# A minibinder against a DUF695 domain-containing protein

The target was a DUF695 domain-containing protein from Chitinophagaceae, possibly a single domain of it. Its site consisted of a β-strand available for backbone pairing, the adjoining sheet surface, and nearby loops and helices.

Target sequence: MKSEKATYVGFEFEVEGYPAIAIINTDLKNVEEQAQYTHSVFIEIMPDQYNEMGHPLEEEHDYLVAVEKEMIAYLESQTNSVHVGHTTVYRRREIIFYTKDPEPVQTFLEHFLSTIERENSFEIESDKEWQNVSAFYELL

Starting binder, 87 residues: GIKIYAVPIDAAIVDNSNPSDEDLREVIEIMAEEVEEKGLDLEVLEEQAEVLARIIYYDLGLSEEKYKELQEKIERILEEVIEEIKQ

A model of the two together, with the target as the first chain:
């Protein structure tokens, strides 16, 4: 959220018969700008409250949004990172960034996620071609 | 398999479990402009509005009651936007 008016695109799809949603930042579709951010950052958070389809209930969503906003605020201001968006799949919220600075991002996430009262994990991978999110950007 | 529908979403909607009428209208107007620019049928706009409602329902965790209210709100806004386009 570099801007209150940043535009996203919402995707509705299915994963193993469950409805899945992705919310993806359209400002990042330019390939030359993508190439500057060499590493994908996927943060997985397991909600505590979810419906039969595994999607967060309203209050749990509010909590997950607050967590996501805090990560965006830090990573975009204190590191060279961009927020791609998030997905919601059966019992799982994934928050997605790309970064030029994998080491400071890893340090922040190790500390920040240890304070989160939900099951969580993260993975940082070299991904100069943005392959881990290409399915979304190819549809734009 | 994957069924993918893409609709524009304002950041205010992403961050809010109860989007305002103004926020929804802004998104629906963006969708309408894209449909017109591409020369697509207004039925496409109606389909996109249905997808928007489902995305908000599933991603934001709305109750069934709030989802029904959202659908009605989106339908009303869509009708207004379509009427404005015809003018």
């Amino acid at each position: 959220m570099k801007s209150e008016k940043a535009t996203y695109v919402g995707f509705e799809f299915e994963v193993e018969g469950y409805p899945a949603i992705a919310i993806i930042n359209t400002d990042l579709k330019n390939v030359e700008e993508q190439a500057q951010y060499t590493h994908s950052v996927f943060i997985e958070i397991m909600p505590d409250q979810y419906n039969e389809m595994g999607h967060p209930l309203e209050e749990e969503h509010d909590y997950l949004v607050a967590v996501e906003k805090e990560m965006i605020a830090y990573l975009e201001s204190q590191t060279n990172s961009v927020h791609v968006g998030h997905t919601t799949v059966y019992r799982r919220r994934e928050i997605i960034f790309y970064t030029k600075d994998p080491e400071p991002v890893q340090t922040f996430l190790e500390h920040f996620l240890s304070t989160i009262e939900r099951e969580n994990s993260f993975e940082i991978e070299s991904d100069k071609e943005w392959q881990n999110v290409s399915a979304f950007y190819e549809l734009l | 398999g994957i069924k993918i529908y893409a609709v524009p979403i304002d950041a205010a909607i992403v961050d809010n479990s109860n989007p305002s009428d103004e926020d929804l209208r802004e998104v629906i107007e963006i969708m309408a402009e894209e449909v017109e620019e591409k020369g697509l049928d207004l039925e496409v706009l109606e389909e996109q509005a249905e997808v928007l409602a489902r995305i908000i329902y599933y991603d934001l965790g709305l109750s069934e009651e709030k989802y029904k209210e959202l659908q009605e709100k989106i339908e009303r806004i869509l009708e207004e936007v379509i009427e404005e386009i015809k003018q």

Every structure and outcome here was computed with a structural model, so the effects are plausible predictions that no measurement has verified.

Initially, Y5, V7 and I9 of the binder's strand paired with target E12, G10 and Y8. The binder's third helix laid I55, Y58 and D59 across the target's sheet. Each trial mutated the best design so far, called the reference.

## The paired strand and the helix beside it

In trial 1, D10->E in the binder's strand produced predicted binding equivalent to the reference. Aspartate had grazed target A6, whereas the longer glutamate leaned against target K5. The charge was conserved, the new contact brought no evident benefit, and D10 stayed.

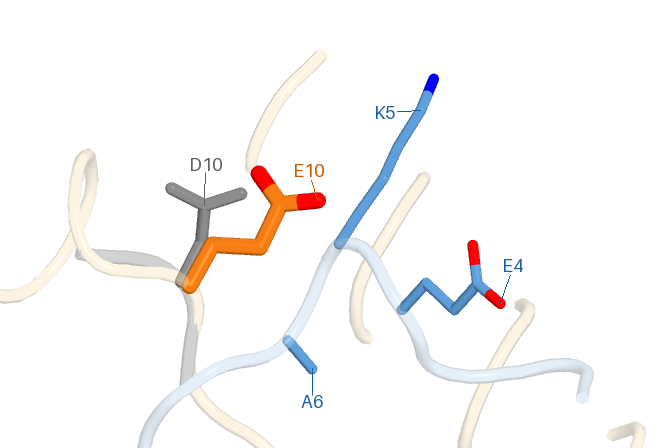
D10->E near target E4, K5 and A6, with the old side chain gray, the new one orange and target residues blue. Here and below, any dashes link polar atoms that lie close in one sampled model; the discussion ignores those that don't recur across predictions.

When I55->V was applied to the third helix in trial 2, modelled binding stayed flat. The smaller side chain kept target G10 but lost F11, while binder V7 settled against G10, perhaps compensating. The mutation was not kept.

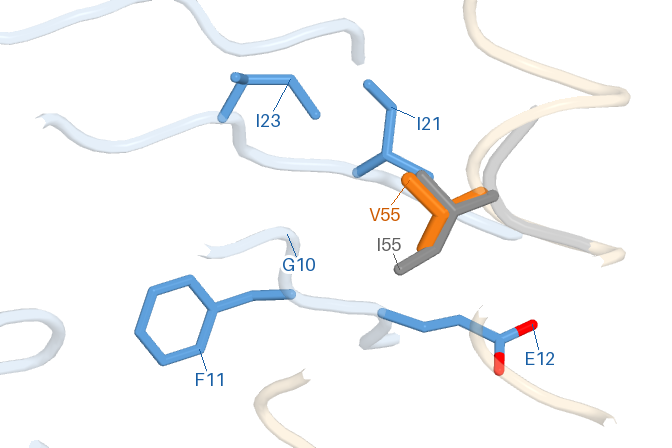
I55->V beside target G10, F11, E12, I21 and I23.

The thing to know about trial 3, P8->D with D59->N, is that it left the predicted interaction about the same. Strand position 8 still only brushed target Y8 and V9. Neutral N59 lost the salt bridge to target R93 but kept hydrogen bonds to H61 and H86, suggesting that the charge was dispensable. The reference stood.

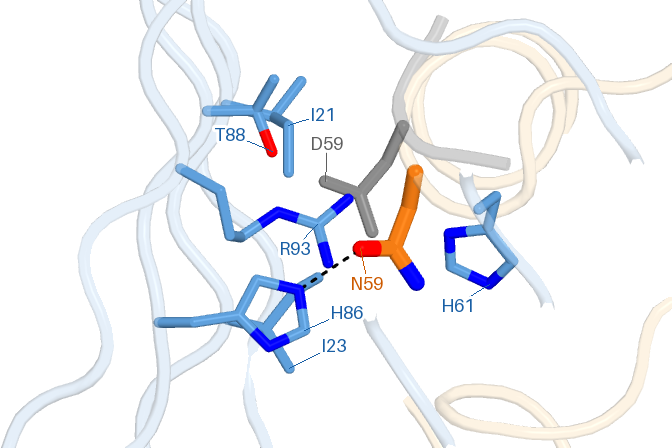
D59->N among target I21, I23, H61, H86 and R93.

When it came to A6->L, D10->S and L60->F in trial 4, computed binding stayed where it was. In the strand, L6 reached target V9 and L139 as well as F11, and S10 remained peripheral. In the helix, F60 rested on target H61 as leucine had. Binder E26 met target K5, while binder I55 lost F11. None of these mutations was retained.

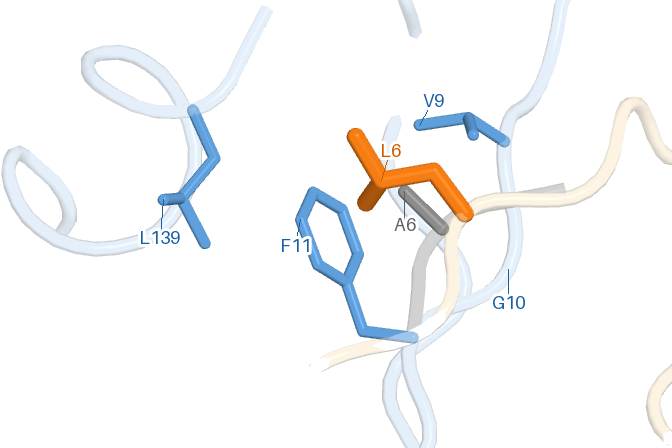
A6->L beside target V9, G10, F11 and L139.

In trial 5, P8->L gave predicted binding comparable to the reference. Leucine, which has the backbone NH that proline lacks, formed a backbone hydrogen bond with target Y8. Binder I9 lost its packing against that tyrosine, possibly cancelling the gain, and P8 stayed.

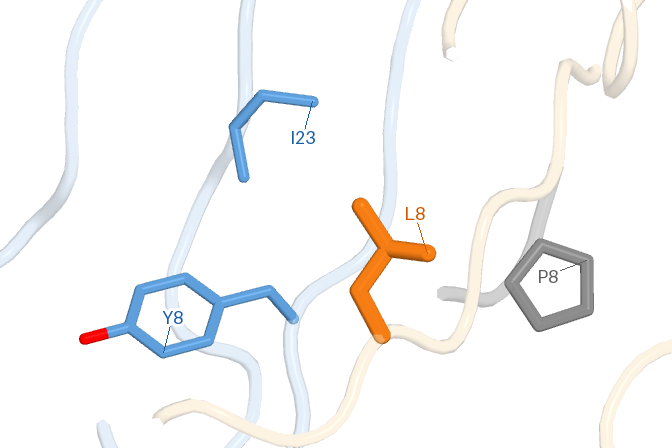
P8->L near target Y8 and I23, with the old binder laid onto the new pose.

When D59->E was applied in trial 6, predicted binding went up. Glutamate kept the backbone hydrogen bond to target H61, the hydrogen bond to H86 and the salt bridge to R93, while its packing moved from I21 and I23 to the two histidines. The extra methylene may have seated the carboxylate better among polar neighbours. Binder V14 lost contact with target Y8, and binder G61 its hydrogen bond to target E58, but E59 was carried forward.

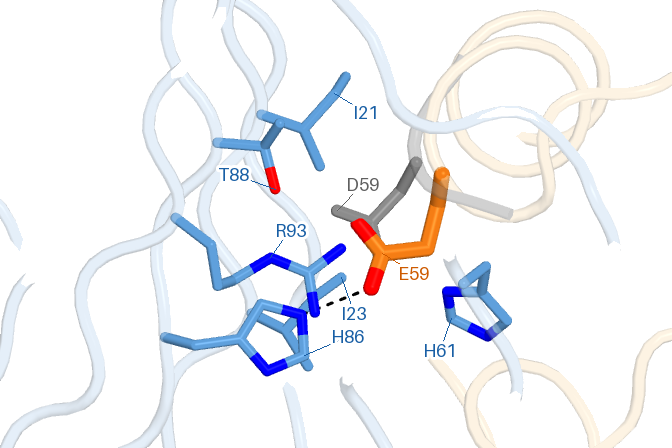
D59->E among target I21, I23, H61, H86 and R93.

## Along the target strand from Y8 to E14

Trial 7 combined I9->L with L60->H, and the pair strengthened the modelled interaction. L9 kept its hold on target Y8, added a backbone hydrogen bond with T7, and nestled against V9 and G10. H60 only skimmed target H61, where leucine had rested. Binder V14 regained target Y8, while binder D15 and I55 lost target K69 and I21, respectively. The contacts pointed toward L9, but neither mutation was tested alone. Both entered the reference.

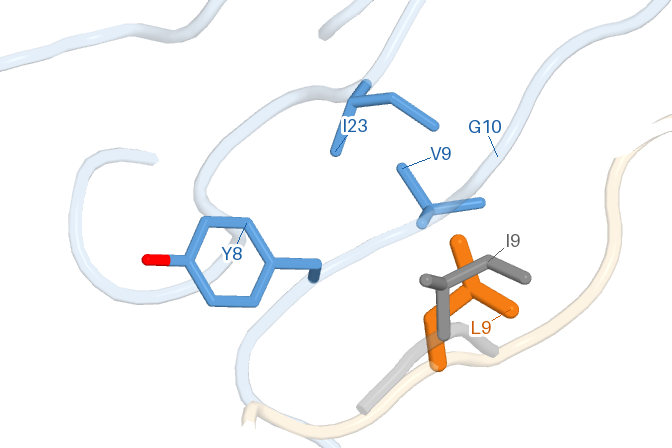
I9->L against target Y8, V9, G10 and I23.

As for Y5->R in trial 8, predicted binding got better. Both residues made the same backbone hydrogen bond with target E12, so the contacts did not explain the gain. Longer-range attraction between arginine and that glutamate was one possibility. R5 was kept.

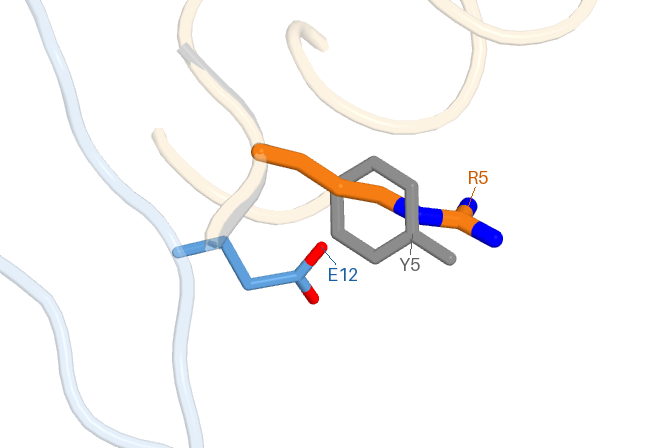
Y5->R beside target E12.

In trial 9, L9->V produced looser predicted binding than the reference. Valine retained target Y8 and V9 but lost the contact with G10 and the hydrogen bond with T7. Glycine leaves room for a partner's side chain, and valine was probably too short to fill it. L9 stayed.

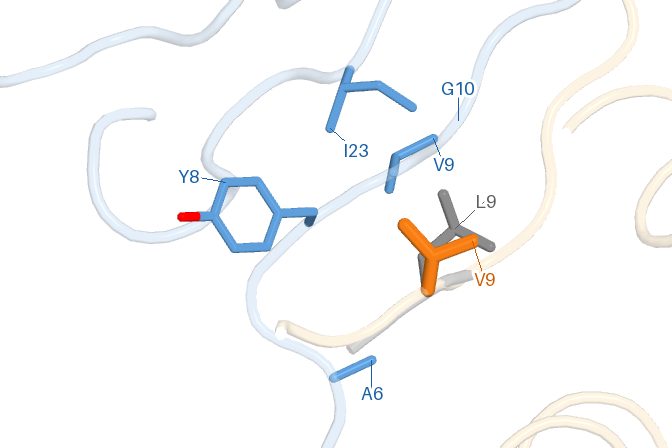
L9->V near target A6, Y8, V9, G10 and I23.

With I2->T and A11->E applied in trial 10, computed binding stayed level. Position 2, in the binder's opening loop, gave up its faint contact with target F13 and E14. Position 11, in the first helix, still only grazed target T7 and Y8. Both seemed peripheral, and neither change was adopted.

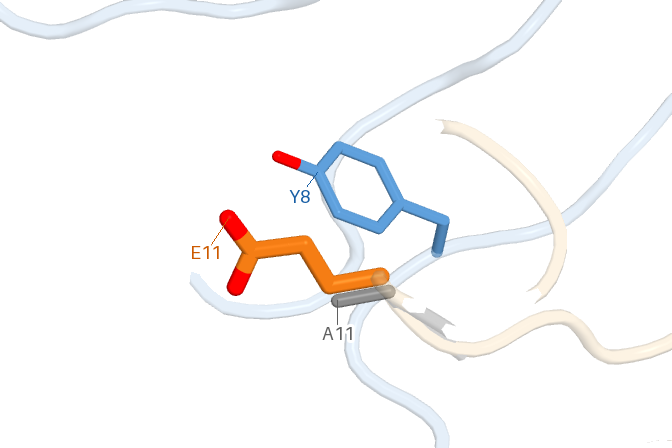
A11->E near target Y8.

Trial 11 isolated I2->T, which left the predicted interaction essentially unchanged. This time threonine lay against target E14, which isoleucine had merely brushed. A large hydrophobic side chain appeared unnecessary here, and the reference stood.

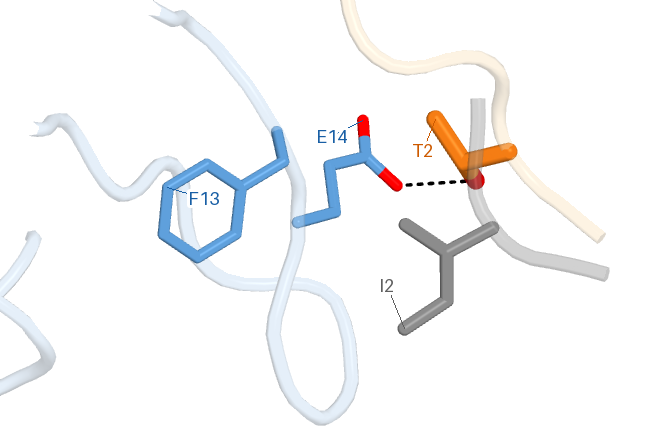
I2->T beside target F13 and E14.

## The third helix and its neighbouring strand

When it came to I56->L in trial 12, modelled binding stayed where it was. Neither isomer made a lasting target contact from this helix position, which fitted the result. I56 remained.

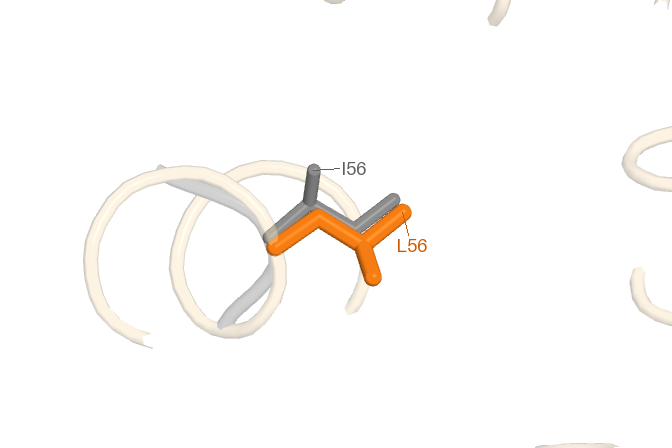
I56->L, with no target residue close enough to be drawn.

In trial 13, V51->L in the third helix produced weaker predicted binding than the reference. Leucine pressed against target E12, which valine had scarcely reached. However, binder I55 lost E12, and binder I4 lost target F11 and L139. The added bulk may have displaced more useful contacts, and the mutation was dropped.

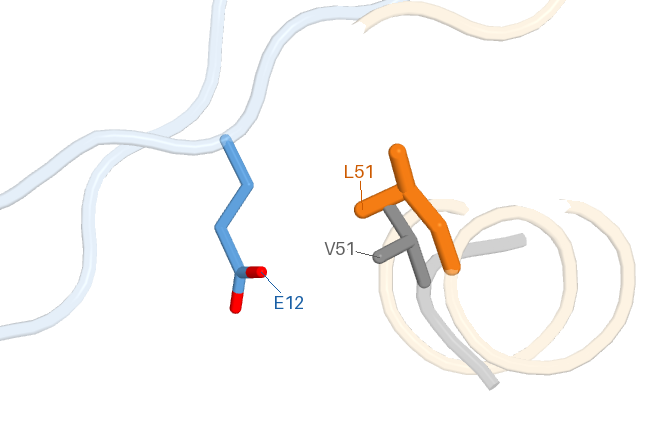
V51->L beside target E12.

When I2->T, E46->K and Y58->L were applied in trial 14, predicted binding rose. L58 preserved tyrosine's contacts with target P19, I21 and H55 and added M53, which binder Y57 now met too. Leucine may have fitted this largely nonpolar patch more snugly. T2 remained marginal and had been neutral alone. K46, in the third helix, had no stable target contact, although its charge reversal could have acted at a distance. The credit could not be assigned, and all three were kept.

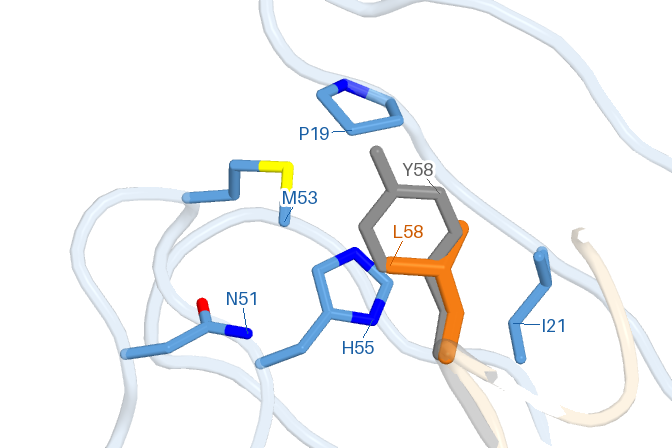
Y58->L among target P19, I21, N51, M53 and H55.

The thing to know about L9->R, in trial 15, is that it greatly weakened the predicted interaction. Arginine left target Y8, V9 and G10 for T7, and the binder's pose shifted. Backbone pairing was lost at binder positions 5, 7 and 9, and binder A6 came away from target F11. A long, charged side chain probably could not occupy leucine's nonpolar seat, so L9 stayed.

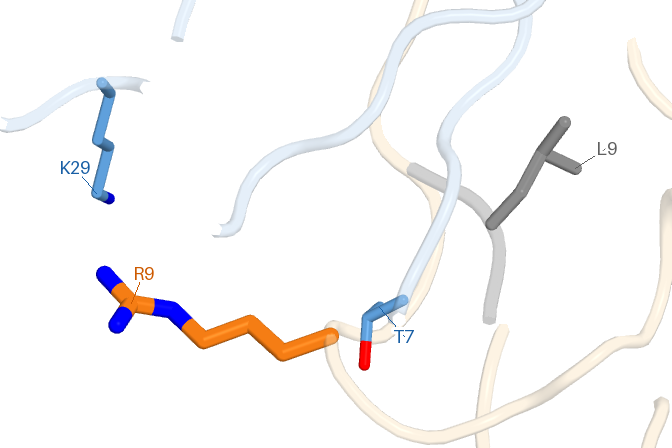
L9->R near target T7 and K29, with the old binder laid onto the new pose.

As for E59->V in trial 16, computed binding got far worse. In this reference, glutamate lay against target I21, H61 and H86 and hydrogen-bonded to H86. Valine touched I21 and I23 and kept the backbone bond to H61, but lost H86 entirely. Binder L9 and I55 also lost target V9 and F11, respectively, and new polar contacts from binder D15, S17 and H60 did not compensate. Aspartate, asparagine and glutamate had all bonded to H86, suggesting that this bond mattered. E59 was retained.

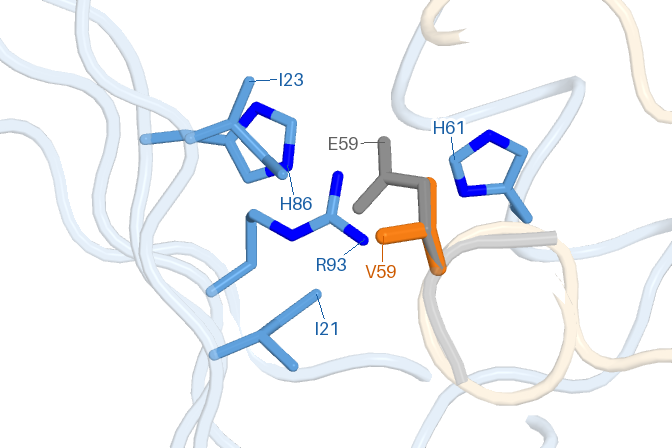
E59->V among target I21, I23, H61, H86 and R93.

## The whole interface

The best design came from trial 14 and was predicted to bind far better than the start, with a confidently modelled interface. It carried I2->T, Y5->R, I9->L, E46->K, Y58->L, D59->E and L60->H.

Final binder: GTKIRAVPLDAAIVDNSNPSDEDLREVIEIMAEEVEEKGLDLEVLKEQAEVLARIIYLEHGLSEEKYKELQEKIERILEEVIEEIKQ

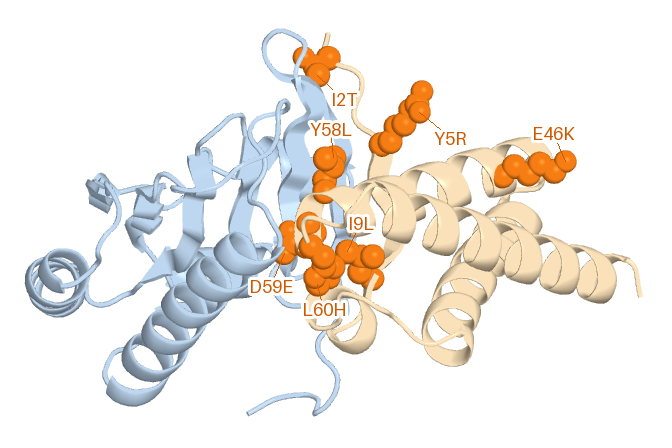
The final complex, with the target pale blue, the binder pale orange and side chains that differ from the start as orange spheres.

The predictions favored a binder strand paired through positions 5, 7 and 9 with target E12, G10 and Y8, supported by nonpolar contacts from binder I4, A6 and V14. Arginine was preferred to tyrosine at position 5, and position 9 did best with leucine, hydrophobic and long enough to cover target G10.

On the third helix, they favored a polar residue at position 59 that could hydrogen-bond to target H86, with glutamate the best tried. Binder R54 paired with target E12, I55 covered the target strand, and Y57 and L58 met target M53, although the benefit of L58 was never isolated. The changes to avoid, by these predictions, were valine or especially arginine at position 9, valine at 59, and the extra bulk of leucine at 51.